Q: The target is a DUF4352 domain-containing protein from an unclassified Pseudactinotalea, possibly just one domain of it. Its sequence is: MPSKDRRRSMSIVLAAGVLIAASGCGDGRPEEPTTAPAPTVEPTTAEPTAEPTPEPTEATPTPAEIPNAGQEVRVEPGDAVPFYDFSQSFDSPPHVADIRVTGVEWDWSPPGDASDLCEYDPADGRYVAVDLAIESNAAAESYGTPFSGEDIVITDDAGEPAADYRDWESLACMSPGEEITVSLEQNTSYTGALLFVVEEDASQLRVDFHFDREGVTPTFVWQLSDF

The starting design is a 92-residue minibinder: MKVDVDIDEEKKEVKITIFVEEELNLEEAEEAVKQVRDIILDPLLEYMKSVGIPLDPPIPVDVYNKPKDSPPKLVYKAFIFKDGQILVRQIN

Folding the sequences together gives this model.
């Protein structure tokens, strides 16, 4: 079996009873009723006089291509861009959400209610909070699509990485509920922020479609100076 | 409960993924992360040291709810610090 010498994976299975908290278990009653909606079928006793209009017997439509594949697309603040979910299809990822960058908070510092685990250090560099609004649509799968700061890249003018996403510091240093790390469910709105430490030459924000090896999606680019 | 540990020595990265069939509240998710920490952390830190992966950043832990016949859904993000402290947050 050929394996990559530099990557290792290990799986451990713990007995199902290990997680039975005898007293701390919250029993939801998520016997999700299958609420089968009664279809409201009109009683069209109709004998349809529908002779179908002769439709073009045209061939099966080809799948729509994603616009601007492989190209950079300049985006204005507040304009929505599509987010594509490669986990559903590698070659034709569906548009499952719209993303807006709604603001950039330069020289961000923690509020007074930050966790004791917050290790904010202004000597690390210039902190920036990126404000986002995300609206998922019906194409999101029932199992949700994760979204986090790993989907965002801050770069210089040449597109080279110029910031670090501060994942645990976002969780520890921002007020509870202010950070945006989500599983995108269908038809749901999300707002929040992500924390980065930027280099002096940071100038652009980009959505990173991790699995787009063939360039089937565009790269959406905001200029940080526009915020 | 199933636990995957993924190590990328070239990128100097480690990630832990926990799959649980039940829905967990925050306290139960914290307990699951603590149980994983108690089993894995010491040998994992020793291995990371031996291959040159930095020990100072906390180890990311993704917690998925994975019912038997459903795809997994990310429900918590967590971090395990080298001193054994944990941070667990529910995904909105």
């Amino acid at each position: 079996m050929p394996s990559k010498d530099r990557r290792r994976s290990m799986s451990i299975v713990l007995a199902a009873g290990v997680l039975i908290a005898a007293s701390g278990c919250g029993d939801g009653r998520p016997e999700e009723p299958t609420t089968a909606p009664a279809p409201t079928v009109e009683p069209t006793t109709a004998e349809p006089t529908a002779e179908p209009t002769p439709e073009p017997t045209e061939a099966t439509p080809t799948p729509a291509e994603i616009p601007n594949a492989g190209q950079e697309v300049r985006v204005e603040p507040g304009d929505a861009v599509p987010f594509y979910d490669f986990s559903q299809s590698f070659d034709s990822p569906p548009h499952v959400a719209d993303i807006r960058v709604t603001g950039v908070e330069w020289d961000w510092s923690p509020p007074g209610d930050a966790s004791d685990l917050c290790e904010y250090d202004p000597a690390d560099g210039r902190y920036v909070a990126v404000d986002l609004a995300i609206e998922s649509n019906a194409a999101a799968e029932s199992y949700g699509t994760p979204f986090s700061g790993e989907d965002i890249v801050i770069t210089d003018d040449a597109g080279e990485p110029a910031a670090d996403y501060r994942d645990w510091e976002s969780l520890a240093c921002m007020s509870p509920g202010e950070e945006i790390t989500v599983s995108l469910e269908q038809n749901t709105s999300y707002t929040g922020a992500l924390l980065f430490v930027v280099e002096e030459d940071a100038s652009q924000l980009r959505v990173d479609f991790h699995f787009d090896r063939e360039g089937v999606t565009p790269t959406f680019v905001w200029q940080l100076s526009d915020f | 409960m199933k636990v995957d540990v993924d190590i990328d020595e070239e990128k100097k990265e480690v990630k832990i993924t926990i799959f649980v069939e039940e829905e967990l509240n925050l306290e139960e998710a914290e307990e699951a992360v603590k149980q994983v920490r108690d089993i894995i952390l010491d040998p994992l830190l020793e291995y990371m040291k031996s291959v040159g992966i930095p020990l100072d950043p906390p180890i990311p832990v993704d917690v998925y709810n994975k019912p038997k016949d459903s795809p997994p859904k990310l429900v918590y993000k967590a971090f395990i610090f080298k001193d054994g402290q944990i941070l667990v947050r529910q995904i909105n």

Where on the target does it sit?

A: In two regions. The binder's first strand pairs, backbone to backbone, with the target's Arg6 to Leu14. Its fourth and fifth strands cover a helical patch formed by the target's Asp167, Trp168, Leu171 and Ala172, along with nearby loops. All the structures and effects on binding described here come from computational prediction, not laboratory measurement.

Q: Each mutant is built on the best design so far, the incumbent, and compared with it. What does p.Leu87Val do to the starting design?

A: Predicted affinity falls, and the edit is dropped. Leu87, in the binder's fifth strand, rests against the target's Leu171 and Ala172. The mutant cannot be placed reliably, so its contacts are unknown. Valine is also hydrophobic but shorter, and it may fail to reach that patch.

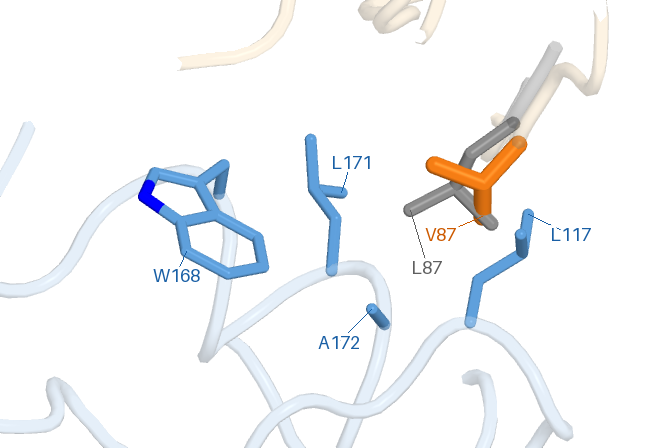
The p.Leu87Val edit, with the old side chain in gray, the new one in orange, and target residues Leu117, Trp168, Leu171 and Ala172 in blue. Dashes in these pictures mark polar contacts in a single prediction; the discussion ignores those that don't recur across predictions.

Q: What about p.Leu74Asp, in the fourth strand?

A: Here too predicted affinity falls, so the starting design remains the incumbent. The binder's Leu74 lies against the target's Pro146 and makes a backbone hydrogen bond to Ser183. No trustworthy arrangement emerges for the mutant, but burying a charge against a proline ring is plausibly costly.

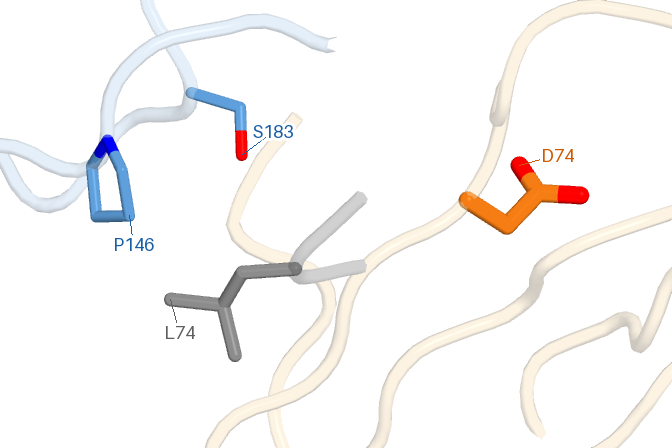
The p.Leu74Asp mutant laid onto the earlier design's pose, with target residues Pro146 and Ser183.

Q: How does the loop edit p.Pro57Arg fare?

A: Predicted affinity rises, and this mutant becomes the incumbent. Pro57 has no lasting contact with the target. Arginine forms a salt bridge with the target's Asp164, hydrogen bonds to the backbone of Tyr165 and leans on Trp168. Its long, positively charged side chain seems well suited to an acid lying near an aromatic ring. The binder's Phe81 also picks up a contact with the target's Glu119.

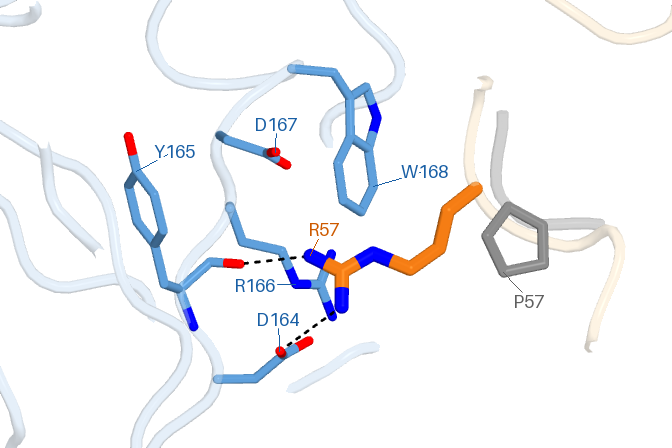
The p.Pro57Arg edit beside the target stretch from Asp164 to Trp168.

Q: With Arg57 in place, what comes of p.Leu74Phe?

A: It brings a rise in predicted affinity and is carried forward. In the Arg57 design, Leu74 only grazes the target's Pro146 and Ser183, whereas phenylalanine settles against Pro146 and Thr181. Elsewhere, the binder's Ile40 meets the target's Ile12, and its Lys77 meets Leu171. Taken with the aspartate result, this suggests that position 74 favors a nonpolar side chain large enough to span the gap.

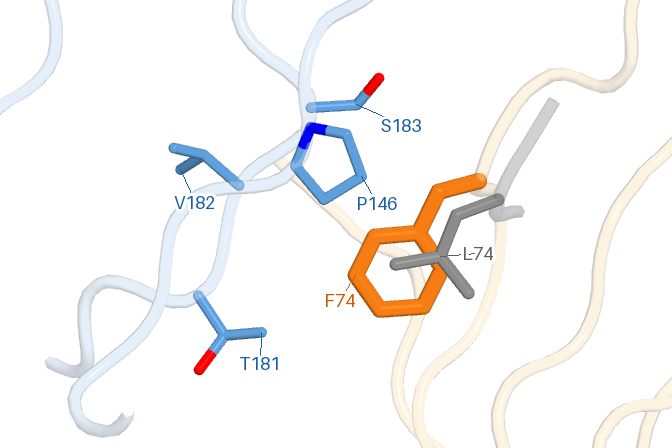
The p.Leu74Phe edit among target residues Pro146, Thr181, Val182 and Ser183.

Q: And p.Met1Pro, at the start of the first strand?

A: Predicted affinity is about the same, so Met1 stays. Both residues touch the target's Leu14 and share a backbone hydrogen bond with it, and the mutant adds contact between the binder's Val5 and the target's Met10. Proline often disrupts strands, but the very tip of a chain probably tolerates it.

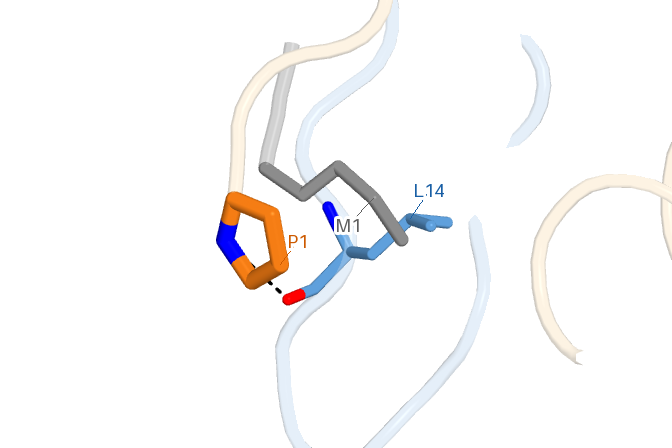
The p.Met1Pro edit next to target residue Leu14.

Q: What does p.Glu10Asp do in the loop after that strand?

A: It leaves predicted affinity essentially level and is not kept. The binder's Glu10 lies against the target's Arg6, and aspartate preserves that contact while adding a salt bridge to it. Ion pairs must compete with water, which may be why this one brings no clear benefit.

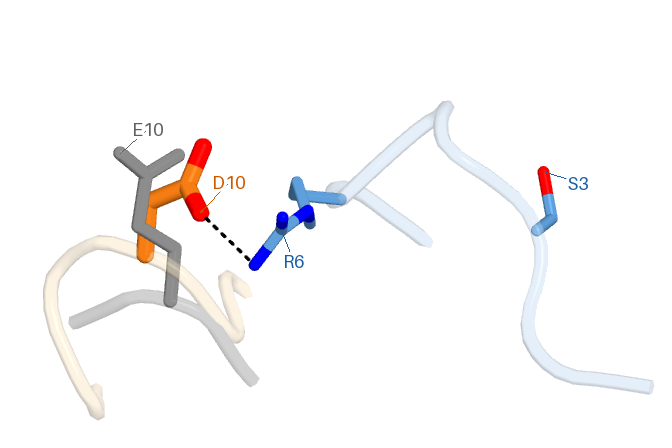
The p.Glu10Asp edit with target residues Ser3 and Arg6.

Q: Back in the fourth strand, what happens with p.Phe79Arg?

A: Predicted affinity falls sharply, and the incumbent keeps Phe79. That ring sits on the target's Asp167, Trp168 and Leu171. Arginine still reaches Trp168 and Leu171 and forms a salt bridge with Asp167, while the binder's Lys77 gains polar links to the target's Glu179 and Thr181. However, the salt bridge that the incumbent's Arg57 makes with Asp167 disappears, as do contacts from the binder's Lys73 to Tyr143 and from its Phe81 to Glu119. The new arginine may compete with Arg57 for the same acid while covering the hydrophobic patch less well than a ring.

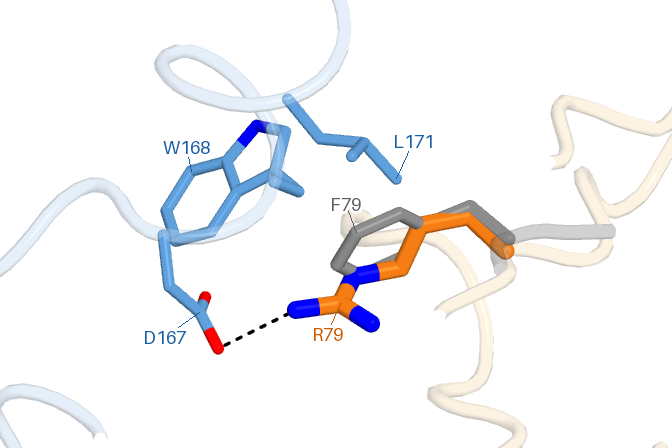
The p.Phe79Arg edit against target residues Asp167, Trp168 and Leu171.

Q: What about p.Lys77Arg, on the same strand?

A: There is little change in predicted affinity, and lysine is retained. In the incumbent it touches the target's Leu171. Arginine does too, and also reaches Thr181 and forms a salt bridge with Glu150, while the binder's Phe74 gains a backbone hydrogen bond to the target's Ser183. The contacts do not explain why these additions make so little difference.

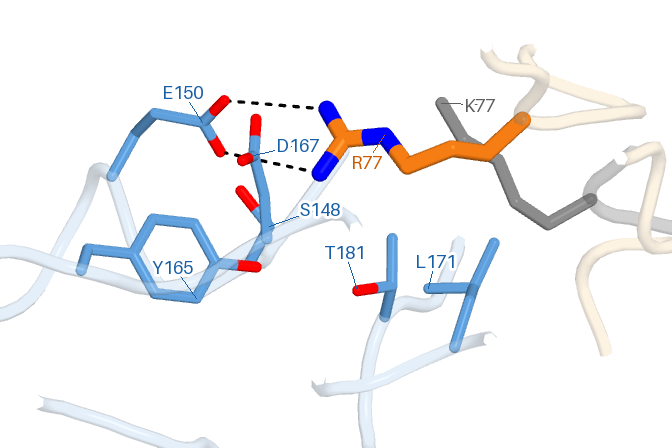
The p.Lys77Arg edit with nearby target residues, including Glu150, Leu171 and Thr181.

Q: How does p.Arg89Gln, in the fifth strand, turn out?

A: A large fall in predicted affinity rules it out. The binder's Arg89 lies along the target's Leu171 and hydrogen bonds to its backbone. Glutamine still touches Leu171, but its hydrogen bond goes to Glu179 instead. Farther off, the binder's Tyr47 gains packing against the target's Arg8, and its Ile40 loses Ile12. Arginine's reach to the backbone of the target helix may matter, though so may its charge, and this mutant cannot separate the two.

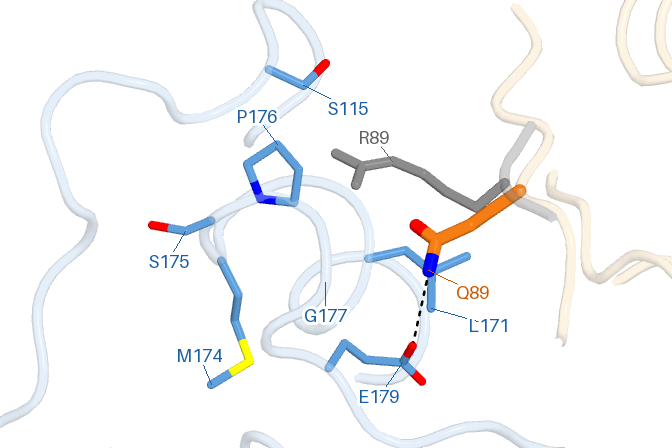
The p.Arg89Gln edit with surrounding target residues, including Leu171, Pro176 and Glu179.

Q: What is the effect of p.Phe81Tyr, in the fourth strand?

A: Predicted affinity rises, so Tyr81 joins Arg57 and Phe74 in the incumbent. Phenylalanine contacts the target's Leu117, Glu119 and Trp168, and tyrosine keeps only Leu117. The binder's Arg57 also loses its hydrogen bond to Tyr165 and its salt bridge with Asp167, and comes close to the target's like-charged Arg166. These changes do not account for the gain. A hydroxyl might suit a partly exposed edge of the interface, but that is conjecture.

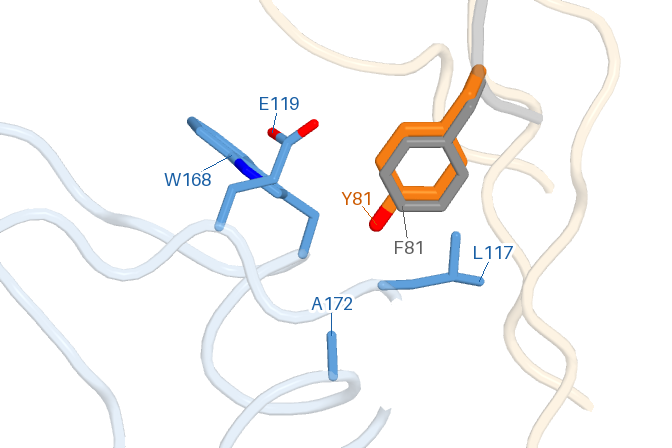
The p.Phe81Tyr edit with target residues Leu117, Glu119, Trp168 and Ala172.

Q: On that background, what does p.Gln85Lys do?

A: Predicted affinity holds roughly steady, and Gln85 remains. At this position in the binder's fifth strand, either side chain rests on the target's Leu117. The contact probably relies on the methylene groups they both carry more than on their different tips.

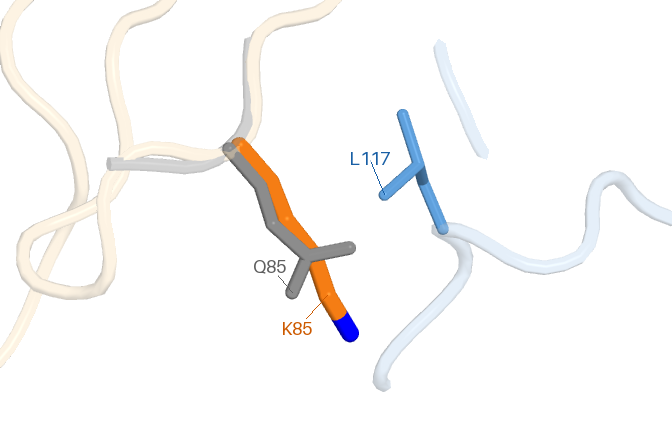
The p.Gln85Lys edit beside target residue Leu117.

Q: And p.Ser70Lys, in the loop before the fourth strand?

A: The mutant about matches the incumbent in predicted affinity and is set aside. Neither serine nor lysine engages the target consistently, so the added charge appears to have no partner. Contact between the binder's Ile40 and the target's Ile12 returns, without evident benefit.

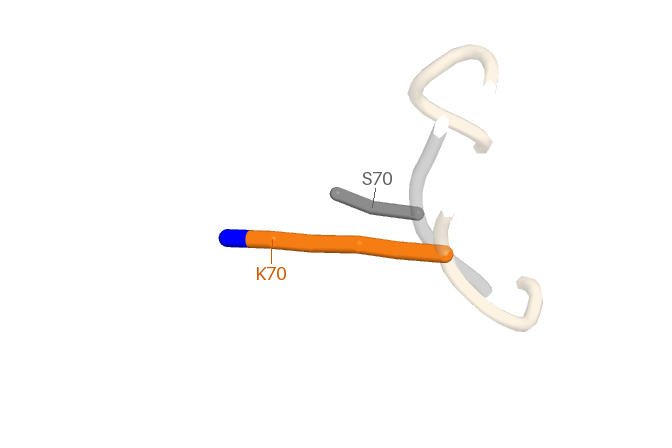
The p.Ser70Lys edit, with no target residue close enough to be drawn.

Q: What follows from p.Phe19Tyr, in the second strand?

A: Predicted affinity hardly moves, and Phe19 stays. Neither ring makes a stable contact with the target, which presumably leaves the extra hydroxyl little to contribute.

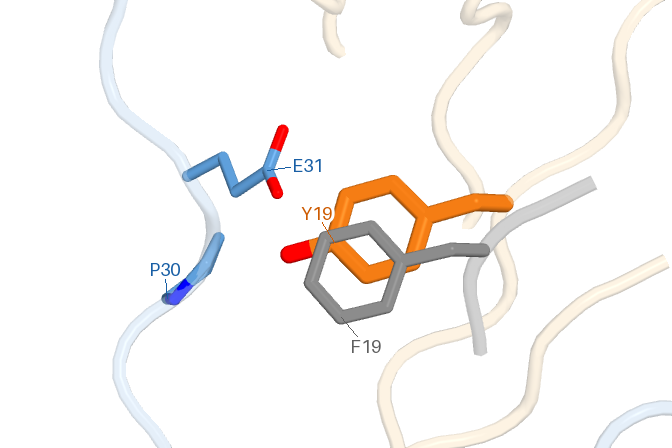
The p.Phe19Tyr edit with target residues Pro30 and Glu31.

Q: How about p.Asp4Asn, in the first strand?

A: No real shift in predicted affinity results, so the incumbent stands. Aspartate and asparagine each hydrogen bond to the target's Ser11. That suggests the negative charge is dispensable here, since a neutral amide can partner a hydroxyl too.

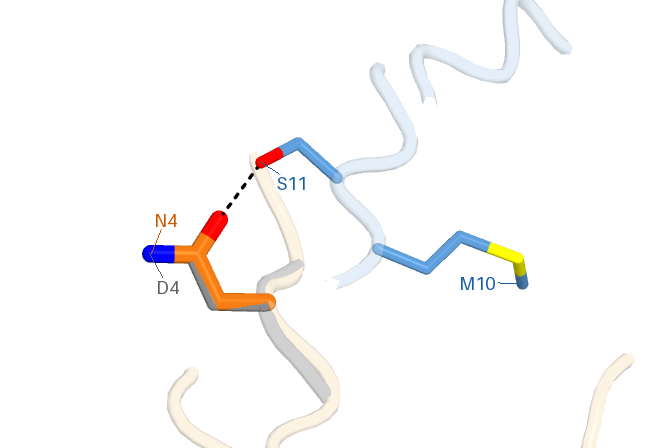
The p.Asp4Asn edit alongside target residues Met10 and Ser11.

Q: What does p.Asn92Ala do at the binder's C-terminus?

A: Predicted affinity is much as before, and the edit is not adopted. Asn92 only brushes the target's Gly177, Glu179, Thr181, Val182, Ser183 and Tyr190, and alanine just skims Ser183. Such faint contacts at a chain end seem to count for little.

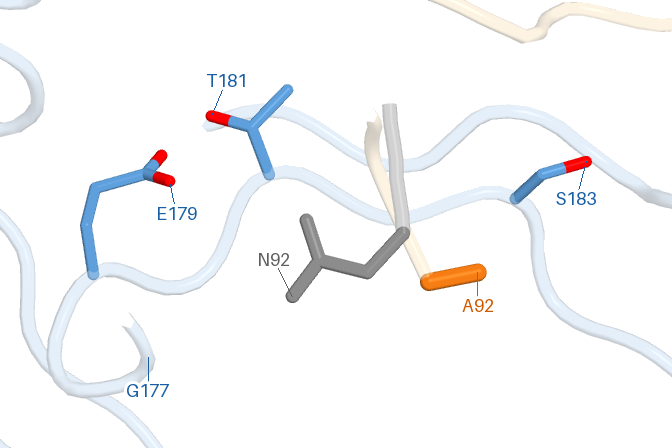
The p.Asn92Ala edit near target residues Gly177, Glu179, Thr181 and Ser183.

Q: Which design is best overall?

A: The one carrying p.Pro57Arg, p.Leu74Phe and p.Phe81Tyr. Its predicted affinity is far above that of the starting design, and its interface is modelled with confidence. Its sequence is: MKVDVDIDEEKKEVKITIFVEEELNLEEAEEAVKQVRDIILDPLLEYMKSVGIPLDRPIPVDVYNKPKDSPPKFVYKAFIYKDGQILVRQIN

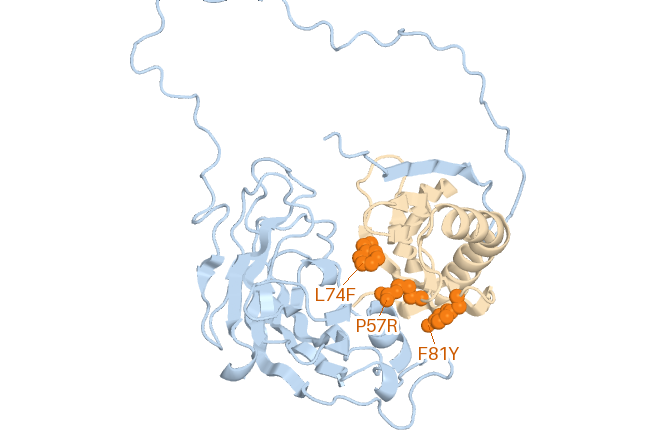
The whole final complex, with the target in pale blue, the binder in pale orange and the side chains that differ from the start as orange spheres.

Q: So what does this target want from a binder?

A: The predictions favor a paired strand combined with a largely hydrophobic sheet face. Binder positions 1, 3, 5, 7 and 9 hold the target's Arg6 to Leu14 through backbone hydrogen bonds, and the side-chain edits tried in and beside that strand make little difference.

The sensitive positions face the target's helical patch and its neighboring loops. There the predictions favor phenylalanine at binder position 79 over Trp168 and Leu171, leucine at 87 against Leu171 and Ala172, and a large nonpolar ring at 74 against Pro146 and Thr181. Around these, they favor arginine at 57 near Asp164, arginine at 89 along Leu171, and tyrosine at 81 by Leu117. The reason for tyrosine is unclear, and Arg89's hydrogen bond to the target backbone is absent from the final model, so that bond may not be what makes arginine valuable.

They argue against an acid at 74, a shorter side chain at 87, glutamine at 89, and trading the ring at 79 for a charge. An added salt bridge is a poor guide on its own, since it accompanies a rise in predicted affinity at 57, little change at 10 and 77, and a steep fall at 79.